# Mutating a nanobody against the HlyB peptidase domain

The starting design was a 115-residue nanobody set against the peptidase C39 domain of HlyB, the alpha-hemolysin translocation ATP-binding protein of Escherichia coli O157:H7.

Target sequence: MMSKCSSHNSLYALILLAQYHNITVNAETIRHQYNTHTQDFGVTEWLLAAKSIGLKAKYVEKHFSRLSIISLPALIWRDDGKHYILSRITKDSSRYLVYDPEQHQSLTFSRDEFEKLYQGKVILV

Starting nanobody: QLQLVESGGGLVQAGGSMRLSCAASRNINNFVMGWHRQAPGKQRELVAKIIIFMTLYADSVKGRFTISRDNTKNTVYLQMNSLKVEDTAVYYCAAQELFDIDEYWGQGTQVTVSS

Predicted structure:
């Protein structure tokens, strides 16, 4: 068996969001295409990758207090350059549900916890 | 709502093989699917999980069990080879929609491995 998934957080997020929007992506083909890319994607790289597979994507900068009005799920940047997929915010904005593409699990953050990691950069899909 | 129904369990001799099936009531394309088991007197444990681009296995079953899915049939399988008495448990199918925290569980199917 080949090694486990490439540890590329940006690529996993792309594949998952494409699948969520019913865009069939061959994960092995995409992993091979980017297998020498050692850094997480920046905004431009992610948008170009999304375009290449037909996923409509738009970069926006949103202040933390304005996140409740955006379409979800959406891609966000963590303070370490990796991504979460923000999938739900409670009506009172007290809880933030994210998906971690690398660990393949959902996480819930309090408002204060999420604000600390949030960098203001969002891709709407 | 998603309903999961396991089948394929039963009695098997040690060293034998068995295939479990989990039929879902609707499309599972955007679900993370998995098998868990609970032996008598023990806590439920993850056996295998299949995500869009990878499979994960508990160390105790690696190399012996294979999870697979057929999205056209809304079905997930667990192929169990080289069975051991220690594999005796109730096996549960589990599903979690991508980007969600709610889990769906089947009622379980008994697997009994005799020496």
């Amino acid at each position: 068996m080949m090694s486990k998934c490439s540890s590329h957080n940006s690529l996993y997020a792309l594949i998952l969001l494409a699948q969520y929007h019913n865009i069939t992506v061959n994960a092995e083909t995409i992993r091979h295409q980017y297998n020498t890319h050692t850094q997480d994607f920046g905004v431009t790289e992610w948008l170009l990758a999304a375009k290449s597979i037909g996923l409509k994507a738009k970069y926006v900068e949103k202040h933390f207090s304005r996140l409740s009005i955006i379409s979800l799920p959406a891609l966000i940047w963590r303070d370490d350059g990796k991504h979460y997929i923000l999938s739900r915010i409670t009506k009172d904005s007290s809880r933030y549900l994210v998906y971690d593409p690398e660990q393949h699990q959902s996480l819930t953050f309090s408002r204060d916890e999420f604000e600390k990691l949030y960098q203001g950069k969002v891709i709407l899909v | 709502q998603l309903q999961l129904v396991e089948s394929g369990g039963g009695l098997v001799q040690a060293g034998g093989s068995m295939r479990l099936s989990c039929a879902a009531s609707r499309n599972i394309n955007n679900f993370v699917m998995g098998w868990h088991r609970q032996a008598p007197g023990k806590q439920r444990e993850l056996v295998a999980k299949i995500i869009i681009f990878m499979t994960l296995y508990a160390d105790s079953v690696k190399g012996r069990f294979t999870i697979s899915r057929d999205n056209t049939k809304n079905t997930v399988y667990l192929q169990m080879n080289s069975l051991k008495v220690e594999d005796t448990a109730v096996y549960y199918c589990a599903a979690q929609e991508l980007f969600d925290i709610d889990e769906y569980w089947g009622q379980g199917t008994q697997v009994t491995v005799s020496s």

Residues are numbered sequentially along each chain, without an antibody scheme. In the binder's CDR3, F99 lay among target L16, L17, Y20, P73, I85 and Y99, flanked by its own neighbours L98 and D100. CDR2 rested against target H104 and helical residues including I15 and Q19, while CDR1 offered Q19 a hydrogen bond. However plausible, all structures and binding effects here are computed predictions, not measurements.

## I52V and F53E

Binder I52 touched target Q19, and F53 lay against target Y12, I15, L16, A27 and H104. Carrying both mutations, the binder was predicted to attach far more firmly, and both were kept. V52 met target I15 and Q19, E53 hydrogen-bonded to the target's A27 backbone, and binder V32 and K49 gained contacts. The loop may have settled better, though neither mutation was tested alone.

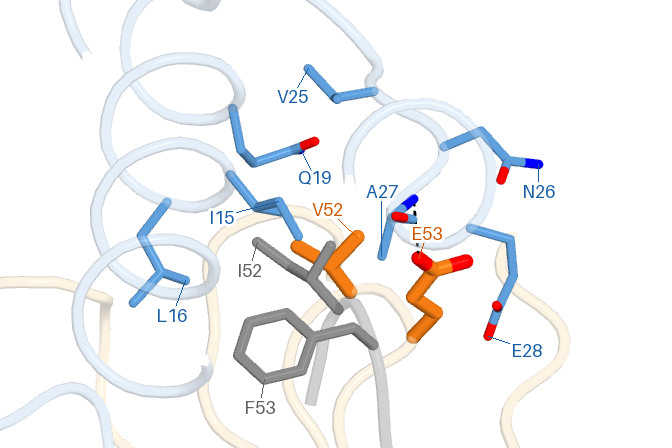
I52V and F53E near target I15, Q19 and A27, with old side chains gray, new ones orange and target residues blue. Dashes in these pictures mark polar contacts in a single prediction; the text goes by what most predictions agree on, which may be fewer bonds.

## A58F and D100V

Binder A58 had no lasting contact, while D100 formed a salt bridge with target R88 and a backbone hydrogen bond to S106. Under these mutations, the modelled interface became weaker, so both were dropped. V100 kept only the backbone bond, and F58 found no partner. Either mutation could have been responsible.

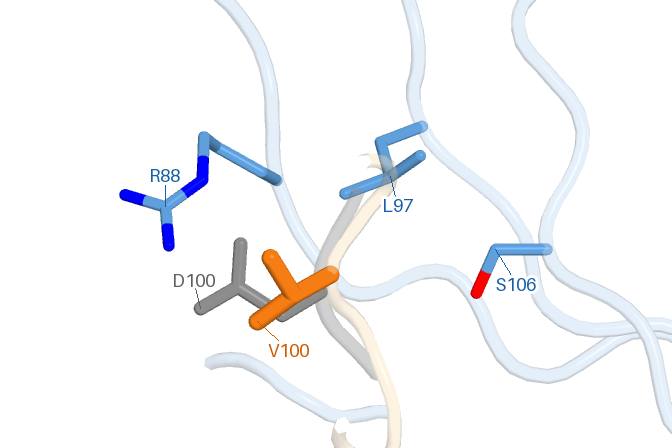
D100V beside target R88, L97 and S106.

## E53D

Binder E53 hydrogen-bonded to the backbone of target A27. With the shorter aspartate, predicted affinity roughly matched the best design so far, which stayed unchanged. D53 formed a salt bridge with target R31 instead, apparently an even trade of polar contacts.

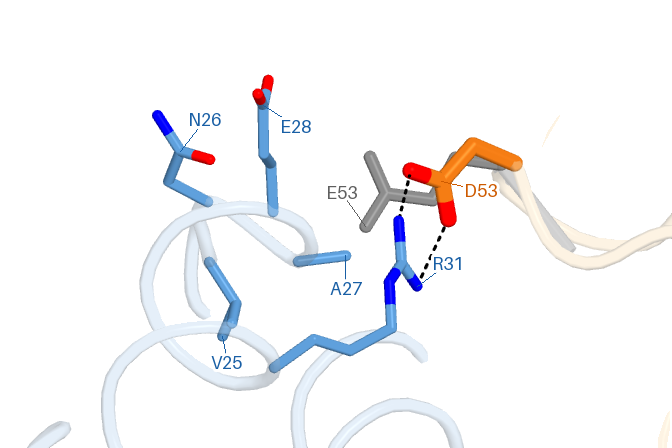
E53D near target A27 and R31.

## N30Y

Binder N30 hydrogen-bonded to target Q19. Tyrosine left predicted affinity essentially as it was and was not adopted. Y30 leaned on Q19 and hydrogen-bonded to target N22, but other binder contacts with target I15 and L16 disappeared, perhaps cancelling the gain.

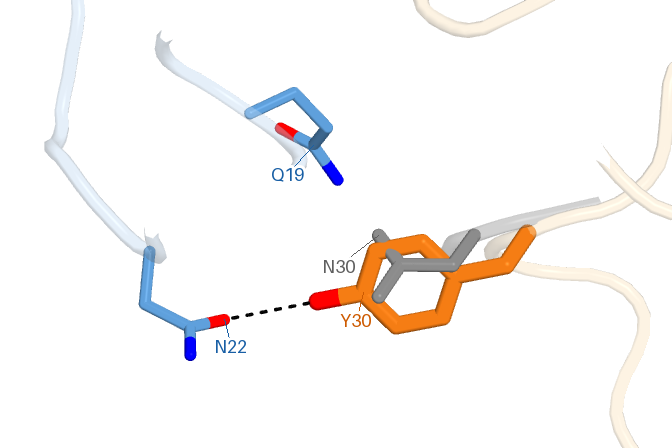
N30Y beside target Q19 and N22.

## E53D and D100Y

Binder E53 held the target's A27 backbone, and D100 engaged target R88 and S106. When both mutations were introduced, the computed complex was about as tight as before, and the pair was set aside. D53 again paired with target R31. Y100 rested against R88, hydrogen-bonded to it and kept the S106 backbone bond, suggesting that position 100 did not need a charge.

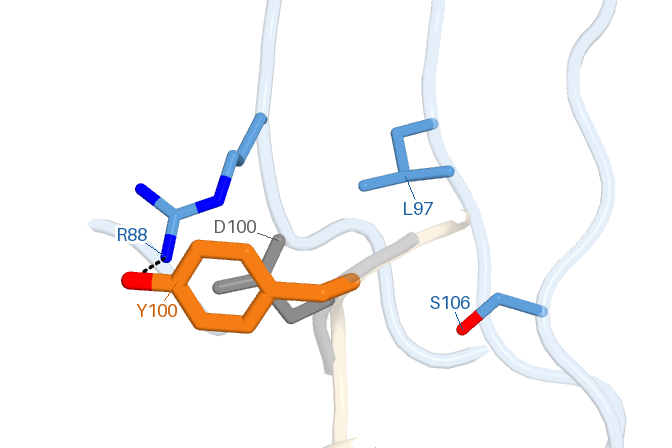
D100Y beside target R88, L97 and S106.

## I101L

Binder I101 rested on target L97. The leucine mutant came out about level in predicted affinity, so isoleucine stayed. L101 touched both L97 and target T108, and the two similarly sized hydrophobic side chains seemed interchangeable.

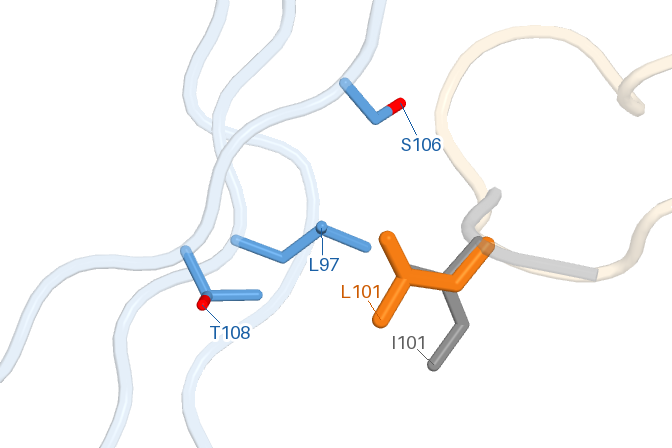
I101L near target L97 and T108.

## V52L and Q96S

Binder V52 contacted target I15 and Q19, whereas Q96 only grazed target Q105 and S106. Carrying this pair, the binder was expected to attach with much the same firmness, and neither mutation was retained. L52 touched only Q19, and S96 had no stable contact. The glutamine at 96 had probably contributed little.

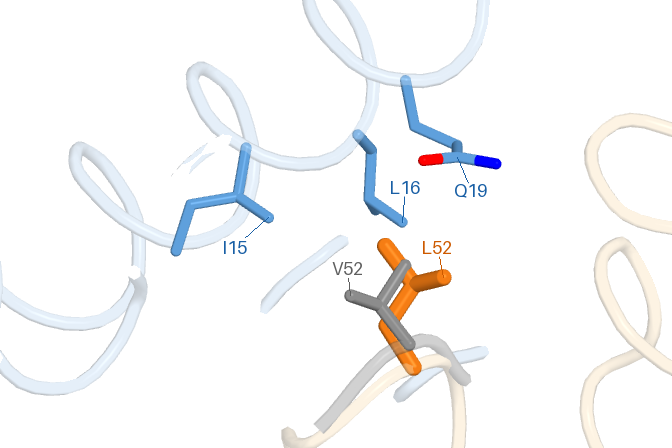
V52L beside target I15, L16 and Q19.

## V52Y and E103Y

Binder V52 still sat against target I15 and Q19, while E103 had no regular partner. With tyrosine at both positions, the predicted interface became stronger, making this the best design so far. Y52 spread across target L16, Q19 and Y20, and binder E53 gained a hydrogen bond to Q19. Y103 made no lasting contact, so the ring covering the target helix was the likelier cause, although the mutations were not separated.

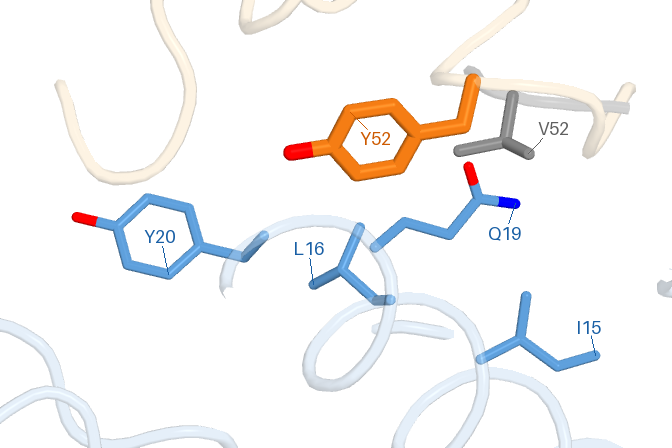
V52Y beside target L16, Q19 and Y20.

## Y52V and E53D

Binder Y52 covered target L16, Q19 and Y20, and E53 hydrogen-bonded to target Q19 and the A27 backbone. This mutant's computed affinity decreased relative to the best design so far, and it was discarded. V52 fell back to target I15 and Q19, and D53 turned to target R31. Since E53D had been neutral beside valine, losing the ring probably explained the decline.

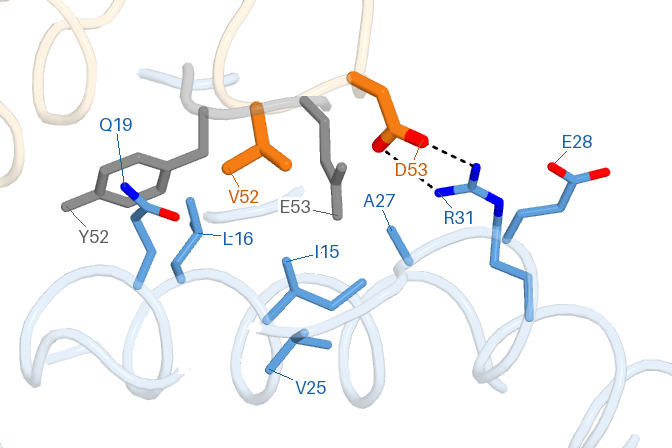
Y52V and E53D near target I15, Q19, A27 and R31.

## E53D alongside Y52

Binder E53, bonded to target Q19 and the A27 backbone, was now shortened with Y52 in place. The mutation slightly improved predicted affinity and was carried forward. D53 kept both bonds rather than turning to target R31 as it had beside valine. The shorter acid may have fitted better next to tyrosine, but its unchanged contacts did not explain the gain.

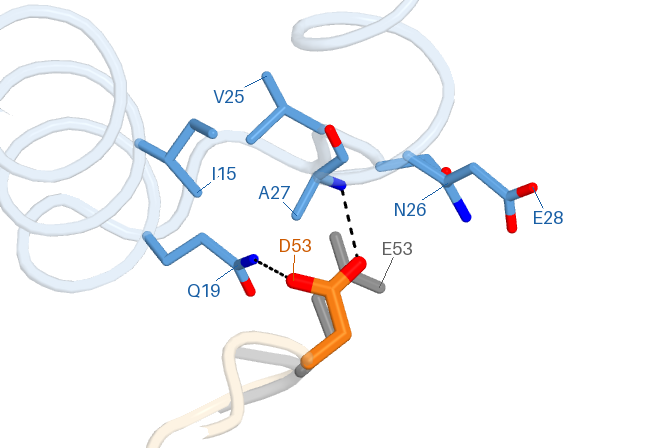
E53D near target Q19 and A27.

## D100L

By now, binder D100 made only its backbone hydrogen bond to target S106. When leucine was introduced, the modelled complex was about equally tight, so aspartate remained. L100 preserved that bond, which needs no particular side chain.

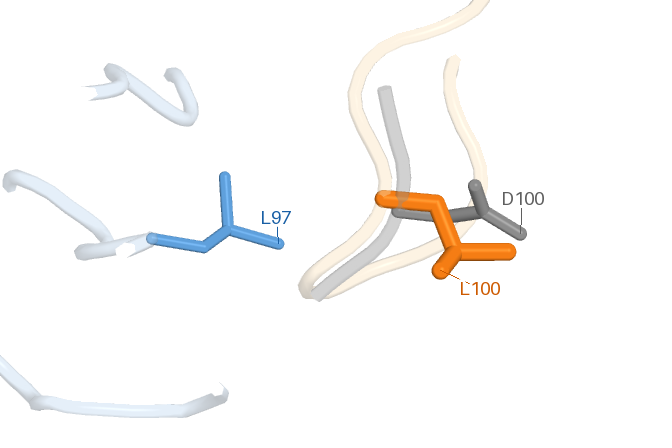
D100L near target L97.

## V32E and L98I

Binder V32 lay against target Y99 and H104, and L98 against target L16, Y20 and Y99. Predicted affinity went down, and the mutant was not kept. I98 retained the same partners, but E32 merely brushed the target, and binder K49 and I51 lost their packing against H104. A charge may have suited this aromatic patch poorly, though L98I could also have contributed.

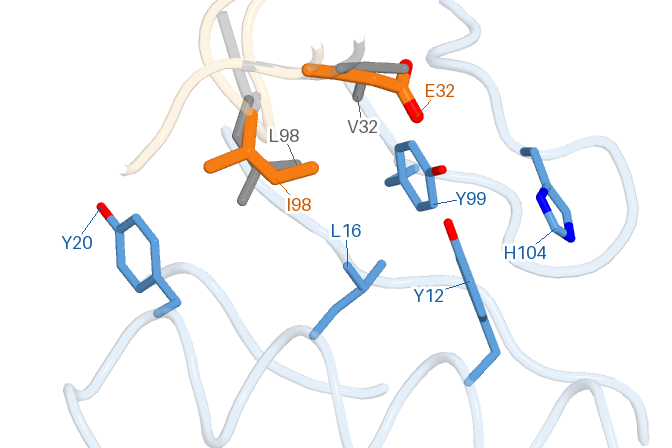
V32E and L98I near target L16, Y20, Y99 and H104.

## F99I

Binder F99 nestled among target L16, Y20, P73, I85, S87 and Y99. Carrying isoleucine, the binder was predicted to attach far less firmly, so phenylalanine stayed. The mutant could not be placed reliably on the target, leaving no trustworthy new contacts. A smaller, branched side chain presumably could not fill the ring's space.

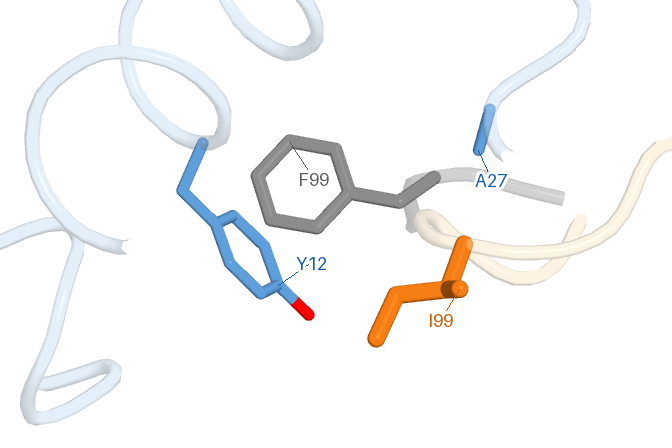
F99I, with the previous binder overlaid on the new pose and target Y12 and A27 drawn.

## M54N and L98M

Binder M54 touched target Y12, I15 and L16, while L98 touched target L16, Y20 and Y99. Under these mutations, the computed interface became neither clearly stronger nor weaker, and the best design so far stood. M98 kept leucine's partners, and N54 hydrogen-bonded to target Q19 and R31, possibly offsetting the lost hydrophobic contact.

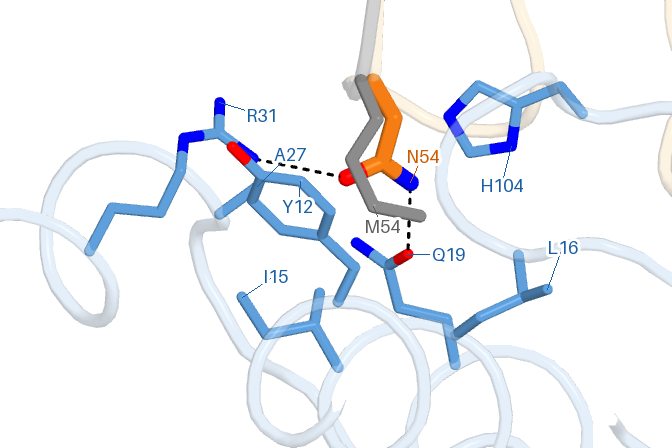
M54N near target Y12, I15, L16, Q19 and R31.

## M54Q and L98M

Binder M54 and L98 again began on the patch around target L16. This mutant's predicted affinity fell below that of the best design so far, and it was dropped. Q54 hydrogen-bonded to target H104 and the Y12 backbone, while binder D53 left target A27 for R31. Because the previous mutant shared L98M, the longer amide was the likely problem, perhaps by displacing its neighbour.

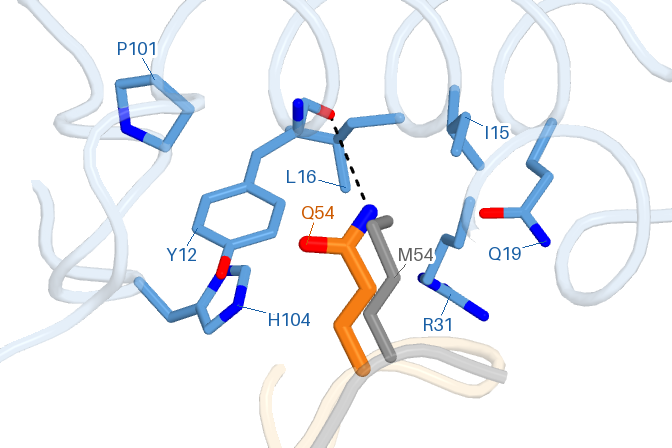
M54Q near target Y12, R31 and H104.

## The combination of I52Y, F53D and E103Y

The best design overall came from introducing E53D alongside Y52. It differed from the start by I52Y, F53D and E103Y, had a confidently modelled interface, and was predicted to bind far better.

Final nanobody: QLQLVESGGGLVQAGGSMRLSCAASRNINNFVMGWHRQAPGKQRELVAKIIYDMTLYADSVKGRFTISRDNTKNTVYLQMNSLKVEDTAVYYCAAQELFDIDYYWGQGTQVTVSS

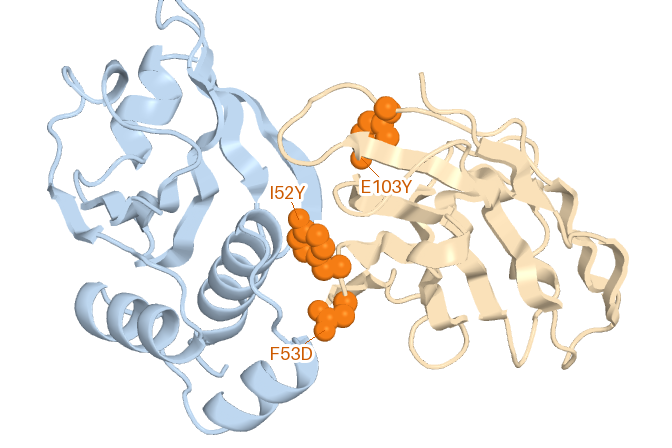
The final complex, with the target pale blue, the binder pale orange and side chains that differ from the start as orange spheres.

## What the target wanted from a binder

The predictions favored two aromatic side chains on the binder: F99 in the hollow bounded by target L16, Y20, P73 and I85, and Y52 across the target helix at L16 and Q19. Beside Y52, they favored an acid at 53 that could hydrogen-bond to target Q19 and the A27 backbone, with aspartate slightly ahead. Hydrophobic binder residues at 32, 51, 54, 98 and 101 completed the surface, while K49 bonded to the target backbone at Q103 and H104. Binder position 100 worked mainly through its backbone and accepted leucine.

The clearest thing to avoid was replacing the F99 ring with isoleucine. The predictions also disfavored returning to valine at 52, a charge at 32, glutamine at 54, and A58F with D100V, although each of those cautions rested on a double mutant.